# Nanobody variants against an IclR-ED domain-containing protein

The site on this target, an IclR-ED domain-containing protein from Gammaproteobacteria, presents two kinds of chemistry side by side. Its strands carry methionine, valine and leucine, while the adjoining loops are rich in acids and amides. A binder has to cover the nonpolar surface without stripping polar groups of water and leaving them unpaired.

Target sequence: MRLSNIEELIEYDGQISVGYMNPVGCVAVANDEHNTLAMLKRRPDESFMDLLKRLDQAIERAVEHEEYIDEINT

Starting nanobody (VHH) sequence: QLQLVESGGGLVQAGGSMRLSCAASGFKLIPYMGWHRQAPGKQRELVAKIFLGNTEYDDSVKGRFTISRDNTKNTVYLQMNSLKVEDTAVYYCAASFKLSIGGEIYWGQGTQVTVSS

Predicted starting complex, target first:
């Protein structure tokens, strides 16, 4: 498995943050140097690796298509 | 360019209510939005914030103030009820586009709230 969009994000001074945020639950967030690109909430029964795969895809949508996924502030 | 513009401040009698608004522009996703206030001769202090959907309030305003946001307009609100004279201050909107340590906080110009007895 490759997380190529996460890898490239980190290479250019981006960050990902994964962790538990009470009461929202487990979240995965990505930002580049200037913007937050994606804010995901871990789904029930979703593995950590599948969450990372979804974050990787969400970063691609932000970078390539200017689509910014926000599952937290709905 | 990144901007925060507050509105809604003014003069209100103690016991009254007021709603502040802050419109954010130039941001993509905004993980943090909040309100701070600064009374004359005092340091700026946190009033309320929304951080990744989690709301927090200063103890002095719990039960009286409510923070909310409208993501379709990238706007954060502060509903202030049961206002007291000690709530008199300049209220500043704050936002950040990063979660991480060292992320910059962006500030609005402030809006004056004056509570008279």
């Amino acid at each position: 498995m490759r997380l190529s969009n996460i890898e490239e994000l980190i290479e250019y001074d981006g960050q990902i943050s994964v962790g538990y945020m009470n009461p929202v639950g487990c979240v995965a967030v990505a930002n580049d140097e200037h913007n937050t690109l994606a804010m995901l909430k871990r789904r029930p029964d979703e593995s950590f690796m599948d969450l990372l795969k979804r974050l990787d895809q969400a970063i691609e949508r932000a970078v390539e298509h200017e689509e910014y996924i926000d599952e937290i502030n709905t | 360019q990144l901007q925060l513009v507050e509105s809604g401040g003014g003069l209100v009698q103690a016991g009254g209510s007021m709603r502040l608004s802050c419109a954010a522009s130039g941001f993509k996703l905004i993980p943090y939005m909040g309100w701070h206030r600064q009374a004359p001769g005092k340091q700026r202090e946190l009033v309320a914030k929304i951080f990744l959907g989690n709301t927090e309030y200063d103890d002095s305003v719990k039960g009286r103030f409510t923070i909310s946001r409208d993501n379709t307009k990238n706007t954060v609100y502060l509903q202030m009820n049961s206002l007291k004279v000690e709530d008199t201050a300049v209220y500043y909107c704050a936002a950040s586009f990063k979660l991480s340590i060292g992320g910059e906080i962006y500030w609005g110009q402030g809006t004056q709230v004056t509570v008279s007895s």

All structures and binding effects described here are computed, and none is measured. Residues are numbered sequentially along each chain, without an antibody numbering scheme.

In the starting model, the binder's CDR1 lies against target residues Asn35 to Met39 and Tyr68, and CDR2 meets Met21 and Pro23. CDR3 runs along the target's Glu33 to Thr36 loop and reaches Val29 and Gln15, while the framework touches Asn73. Each variant makes one change to the current lead, initially the starting design, and is compared with it.

1. Phe51Met, in CDR2, is predicted to be neutral. Both the ring and the flexible thioether only graze target Met21, which may be why the exchange matters little. New contacts elsewhere, from binder Pro31 to target Thr36 and binder Leu52 to target Val29, bring no clear advantage, and the starting design remains the current lead.

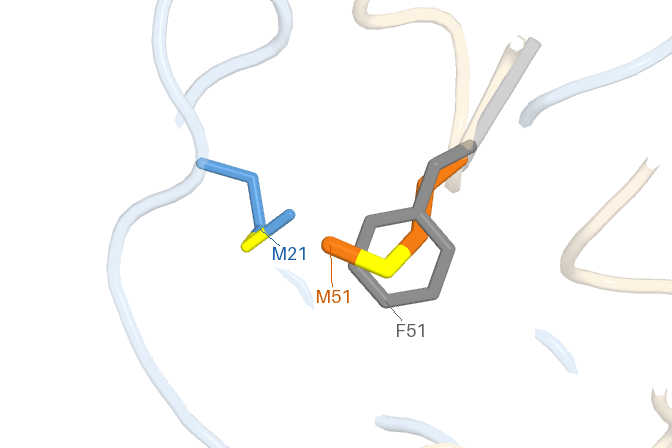
Phe51Met beside target Met21, with the old side chain in gray, the new one in orange and the target in blue. Dashes in these pictures mark polar contacts in a single prediction; the description keeps to bonds found in a majority of the models.

2. Phe97Gln, in CDR3, gives a large predicted gain. Phenylalanine rests against target His34 and Asn35. Glutamine gives up the Asn35 contact but adds a hydrogen bond to the His34 backbone, and the main-chain bonds to target Thr36 persist. Binder Leu52, Asn54 and Lys98 also gain contacts with target Val29, Met21 and Asn31, respectively. An amide probably suits this polar loop better than a nonpolar ring. This variant becomes the current lead.

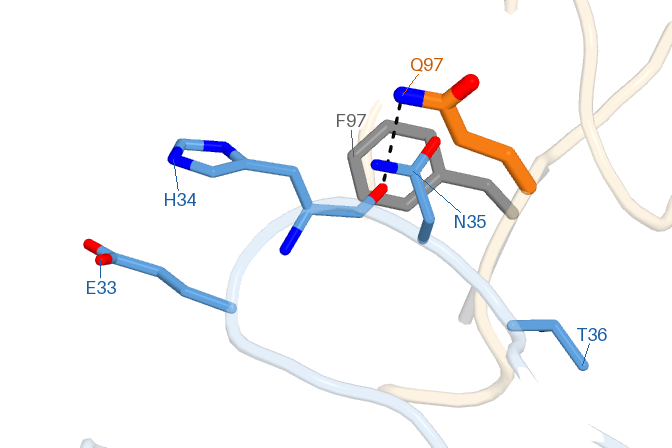
Phe97Gln with target Glu33, His34, Asn35 and Thr36.

3. Gly53Phe, in CDR2, ranks far lower. Glycine sits just within reach of target Pro23, Val24, Ile72 and Asn73, and with phenylalanine the binder cannot be placed reliably. The ring may have no room here, or the loop may need a backbone shape that glycine adopts most easily. Gly53 stays.

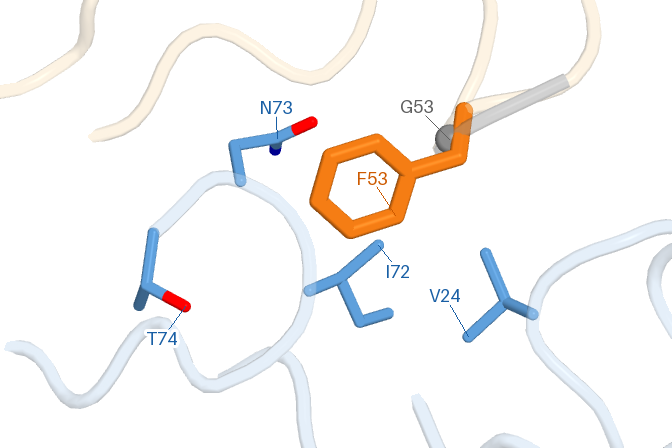
Gly53Phe near target Val24, Ile72, Asn73 and Thr74.

4. With Leu29Val, in CDR1, the nanobody is expected to be a much weaker binder. Leucine nestles against target Thr36, Leu37, Ala38, Met39 and Tyr68, whereas the valine variant has no dependable bound model. Valine is also nonpolar, so its shorter reach and its branch next to the backbone are the likely problems. The change is dropped.

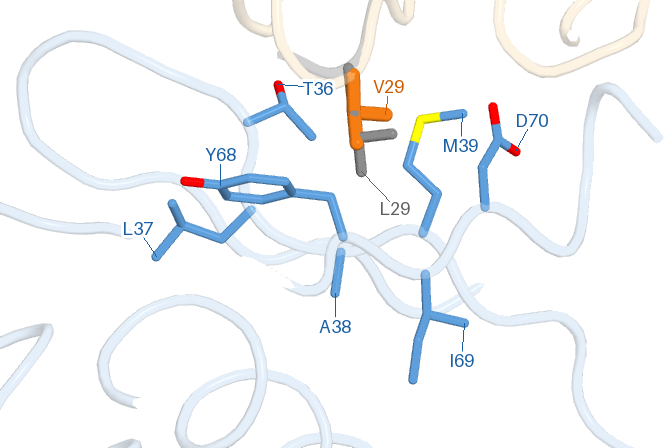
Leu29Val among target Thr36 to Met39 and Tyr68 to Asp70.

5. Lys28Thr, in CDR1, brings a large predicted loss and is set aside. Threonine keeps lysine's contacts with target Asn35 and Tyr68 and adds a hydrogen bond to the Thr36 backbone, while binder Gln97 gains one to Asn35. However, binder Leu29 loses touch with target Leu37. That shift or the missing positive charge may outweigh the new bonds, though the contacts alone do not explain so large a drop.

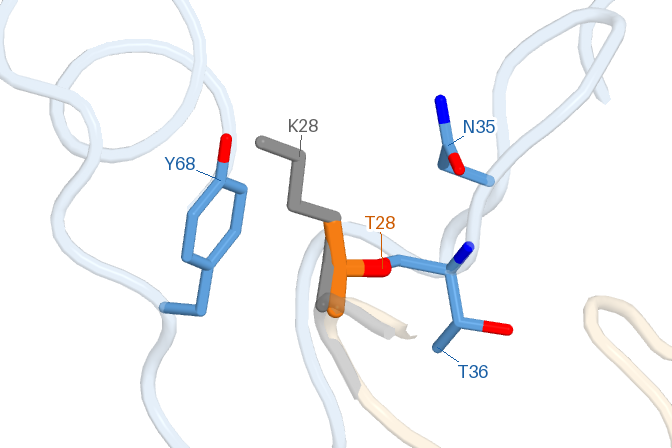
Lys28Thr with target Asn35, Thr36 and Tyr68.

6. Predicted affinity decreases with Gly53Ala. Where glycine makes only glancing contact, the alanine backbone forms a hydrogen bond to target Asn73. Binder Leu52 gains target Ile72, but binder Asn54 leaves target Met21. Even a methyl group seems to shift CDR2 unfavorably, although it costs less than the phenylalanine ring. The current lead keeps glycine.

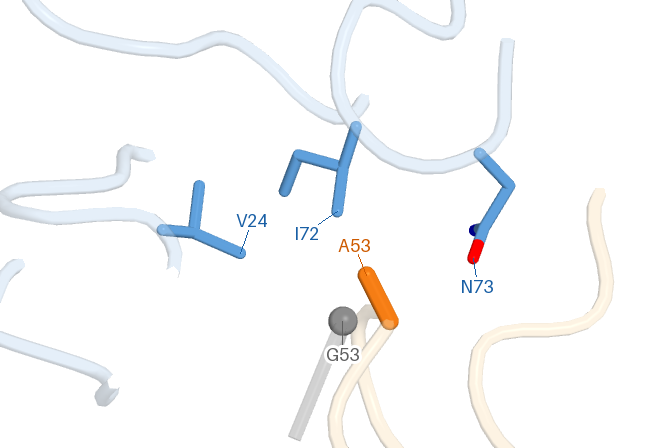
Gly53Ala near target Val24, Ile72 and Asn73.

7. Lys28Glu is predicted to be strongly deleterious and is not kept. Lysine lies along target Asn35 and Tyr68, and no trustworthy complex emerges with glutamate. The site includes target Asp32, Glu33 and Asp70, so reversing the charge plausibly turns a general attraction into repulsion.

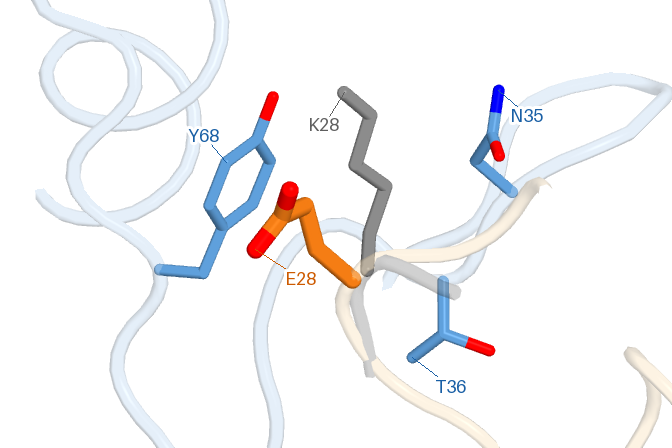
Lys28Glu alongside target Asn35, Thr36 and Tyr68.

8. Pro31Val, in CDR1, ranks far lower than the current lead, which stands. Proline only brushes target Thr36 and Met39, yet replacing it leaves the binding geometry uncertain. Its ring restricts the backbone, so its value may lie in shaping the loop that presents binder Lys28 and Leu29.

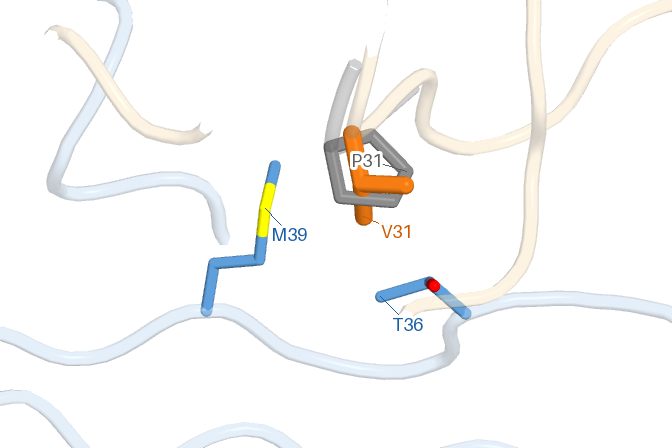
Pro31Val with target Thr36 and Met39.

9. Ser100Thr, in CDR3, leaves predicted affinity about the same. Both residues form a hydrogen bond to target Gln15, and threonine also rests against that residue. With the hydroxyl preserved, the extra methyl group apparently adds too little to matter, and the change is not carried forward.

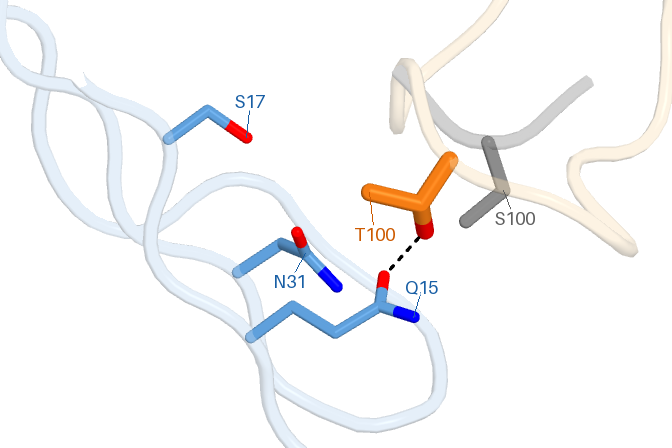
Ser100Thr near target Gln15, Ser17 and Asn31.

10. A large predicted loss follows from Pro31Ser. Proline's light contact with target Thr36 and Met39 gives way to a complex that cannot be modelled with confidence. A small polar residue fares as poorly as nonpolar valine, which suggests that the proline ring matters more than polarity. Proline is retained.

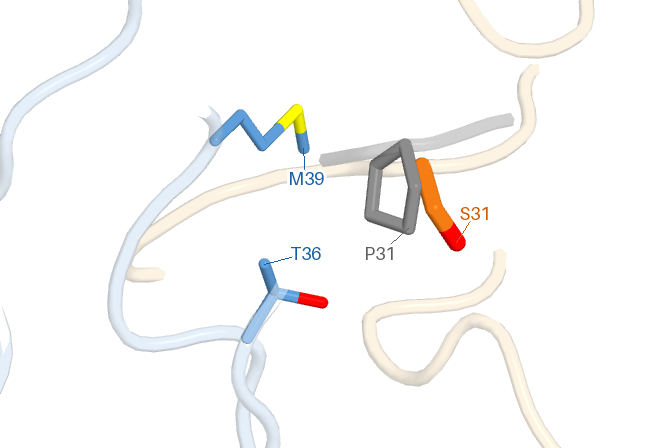
Pro31Ser beside target Thr36 and Met39.

11. The Leu29Asp variant is expected to be a far weaker binder and is discarded. It has no reliable bound arrangement to compare with leucine's fit against target Thr36 to Met39 and Tyr68. Burying a carboxylate on this largely nonpolar patch would probably cost hydration with little in return.

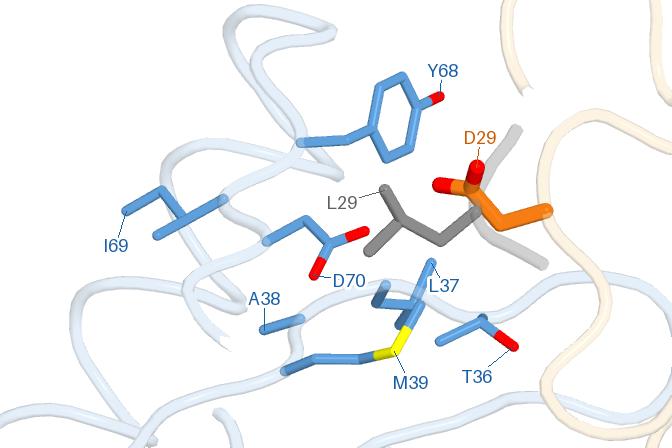
Leu29Asp among target Thr36 to Met39 and Tyr68 to Asp70.

12. Leu29His sharply decreases predicted affinity. The binder's placement is again uncertain, so no histidine contacts can be assigned. A flat, polar imidazole is probably a poor substitute for the branched hydrocarbon that fits beside target Leu37, Met39 and Tyr68. Leucine stays.

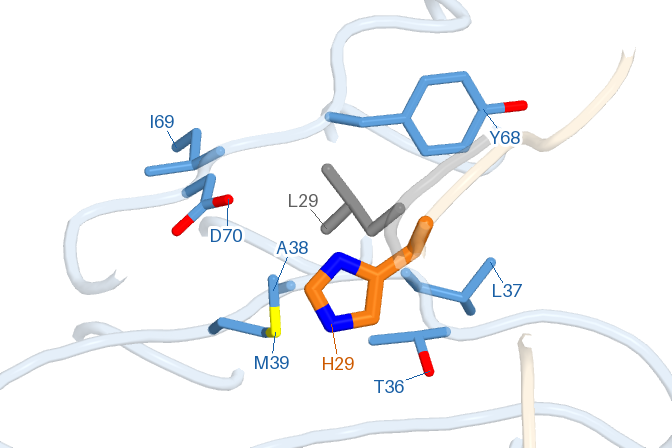
Leu29His, overlaid on the earlier design's pose, with target Thr36 to Met39 and Tyr68 to Asp70.

13. Lys28Met ranks much lower and is not adopted. Methionine resembles the long lysine stem that touches target Asn35 and Tyr68, but the variant yields no convincing complex. Threonine, glutamate and methionine all lack the positively charged amino group, which points to that group as the important feature.

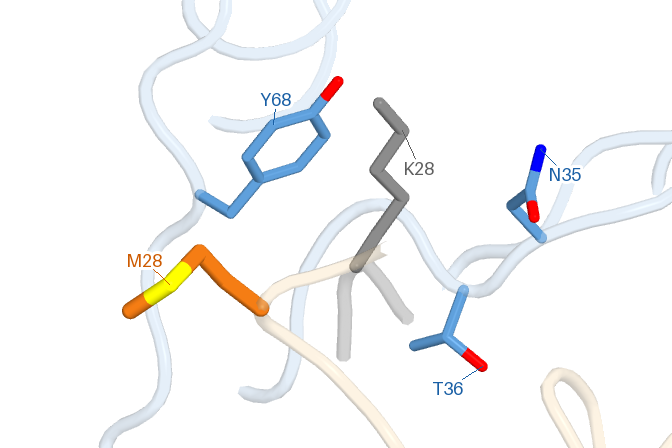
Lys28Met with target Asn35, Thr36 and Tyr68.

14. Gln97Trp produces a large predicted loss. The indole spreads over target Asn31, Glu33, His34 and Asn35, but the hydrogen bond to the His34 backbone and the backbone-to-backbone bond with Thr36 disappear. The neighboring contacts that arrived with glutamine also go, and CDR2 instead engages target Pro23, Ile72 and Asn73. Broader coverage apparently cannot replace well-placed hydrogen bonds on this loop, and Gln97 remains.

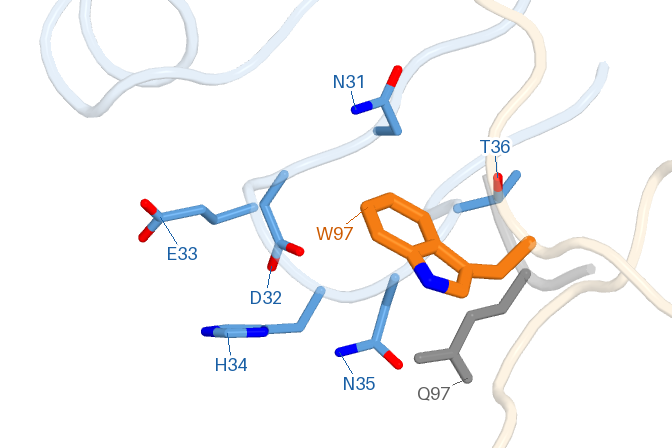
Gln97Trp against the target loop from Asn31 to Thr36.

15. Lys98Thr, in CDR3, is predicted to be strongly beneficial. Lysine touches target Asn31 and Glu33 and bonds to the Glu33 backbone. Threonine forms hydrogen bonds to Asn31 and the Asp32 backbone while lying against Glu33, His34 and Asn35. Binder Gln97 gains a bond to target Asn35 and binder Ser100 meets Glu33, although binder Lys28 loses its Asn35 contact. A short hydroxyl side chain seems to fit this loop more closely than a long cation, despite the nearby acids. The variant takes over as the current lead.

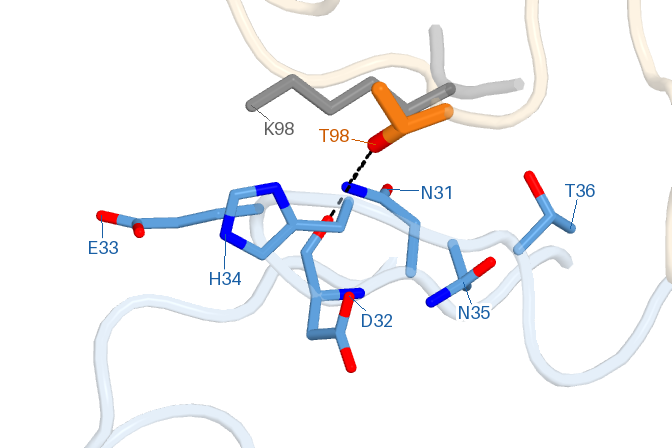
Lys98Thr against the target loop from Asn31 to Thr36.

16. Predicted affinity increases with Ser100Tyr. In the current lead, serine rests on target Glu33. Tyrosine extends across Gln15, Asp32 and Glu33 and forms a hydrogen bond to the backbone of target Asp13, while binder Thr98 loses contact with target Asn35. The ring likely helps by covering more surface and carrying a hydroxyl farther than serine or threonine can. The change joins the current lead.

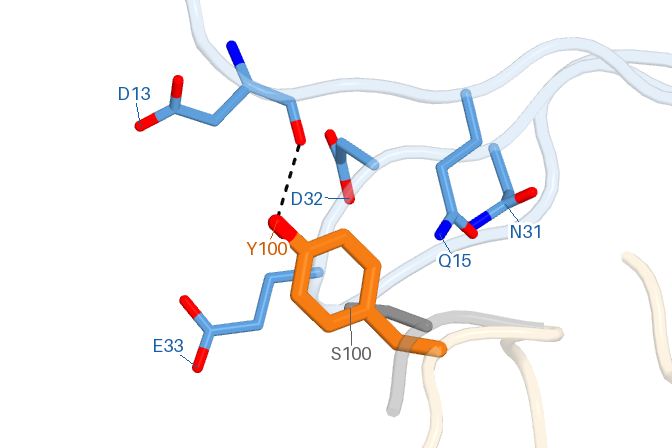
Ser100Tyr with target Asp13, Gln15, Asn31, Asp32 and Glu33.

17. Pro31Gln is expected to make a much weaker binder and is left out. Proline now sits against target Thr36, and glutamine replaces that contact with a hydrogen bond. Binder Thr98 regains target Asn35, but binder Leu29 loses target Ile69 and binder Tyr100 loses target Asp32. As with valine and serine, the likely cost is the loss of proline's hold on the shape of CDR1.

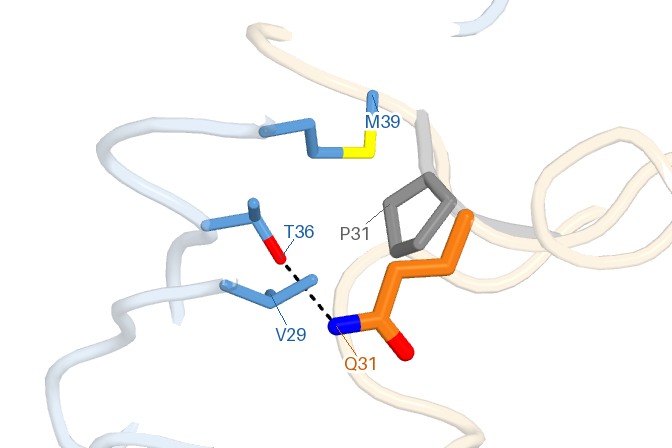
Pro31Gln near target Val29, Thr36 and Met39.

18. Leu29Ile ranks lower, leaving the current lead unchanged. Isoleucine keeps leucine's contacts with target Thr36, Ala38, Met39, Tyr68 and Asp70 but misses Leu37 and Ile69. The two side chains are isomers, so this patch appears sensitive to where the chain branches, as the valine result also suggests.

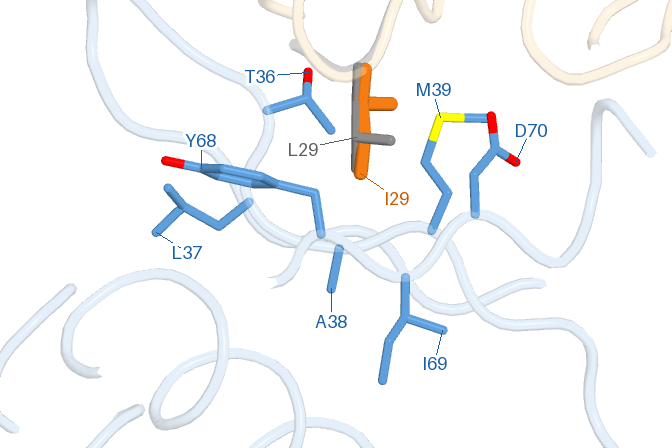
Leu29Ile among target Thr36 to Met39 and Tyr68 to Asp70.

The best design overall is Phe97Gln+Lys98Thr+Ser100Tyr. It ranks far higher than the start, and its interface is predicted with confidence.

Final sequence: QLQLVESGGGLVQAGGSMRLSCAASGFKLIPYMGWHRQAPGKQRELVAKIFLGNTEYDDSVKGRFTISRDNTKNTVYLQMNSLKVEDTAVYYCAASQTLYIGGEIYWGQGTQVTVSS

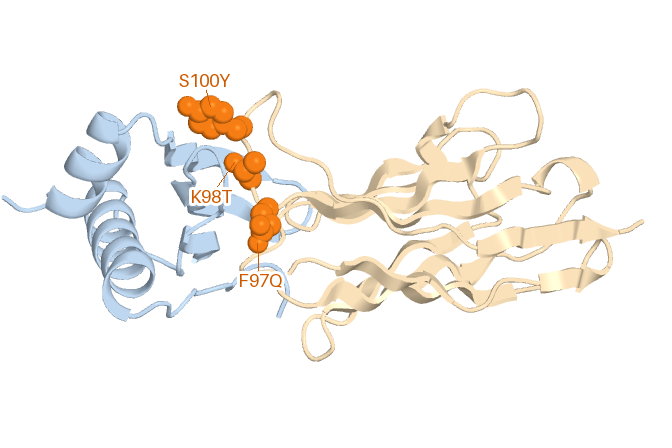
The whole final complex, with the target in pale blue, the binder in pale orange and the side chains of Phe97Gln+Lys98Thr+Ser100Tyr as orange spheres.

Against the target's strands, the predictions favor closely fitting nonpolar side chains. Binder Leu29 spans target Thr36 to Met39 and Tyr68 to Asp70, and it outranks every replacement tried. Beside it, the models prefer Lys28, which forms a hydrogen bond to target Tyr68 in the final complex. They also prefer Pro31 and Gly53, probably for loop shape or tight fit, while binder position 51 accepts phenylalanine or methionine next to target Met21. Binder Leu52 and Leu99 cover target Val29, and framework Arg69 and Asn71 meet target Asn73, though no variant tests these residues.

Along the target's Asn31 to Thr36 segment, the predictions favor uncharged hydrogen-bonding side chains in CDR3: glutamine at 97, threonine at 98, and at 100 a tyrosine long enough to reach the backbone of target Asp13. They disfavor aromatic bulk at binder position 97, lysine at 98, loss of the amino group at 28, polar or beta-branched residues at 29, replacement of Pro31 and added bulk at 53. An extra hydrogen bond is not enough for a predicted gain, as the variants that add one at 28, 31 or 53 also lose packing nearby and rank lower.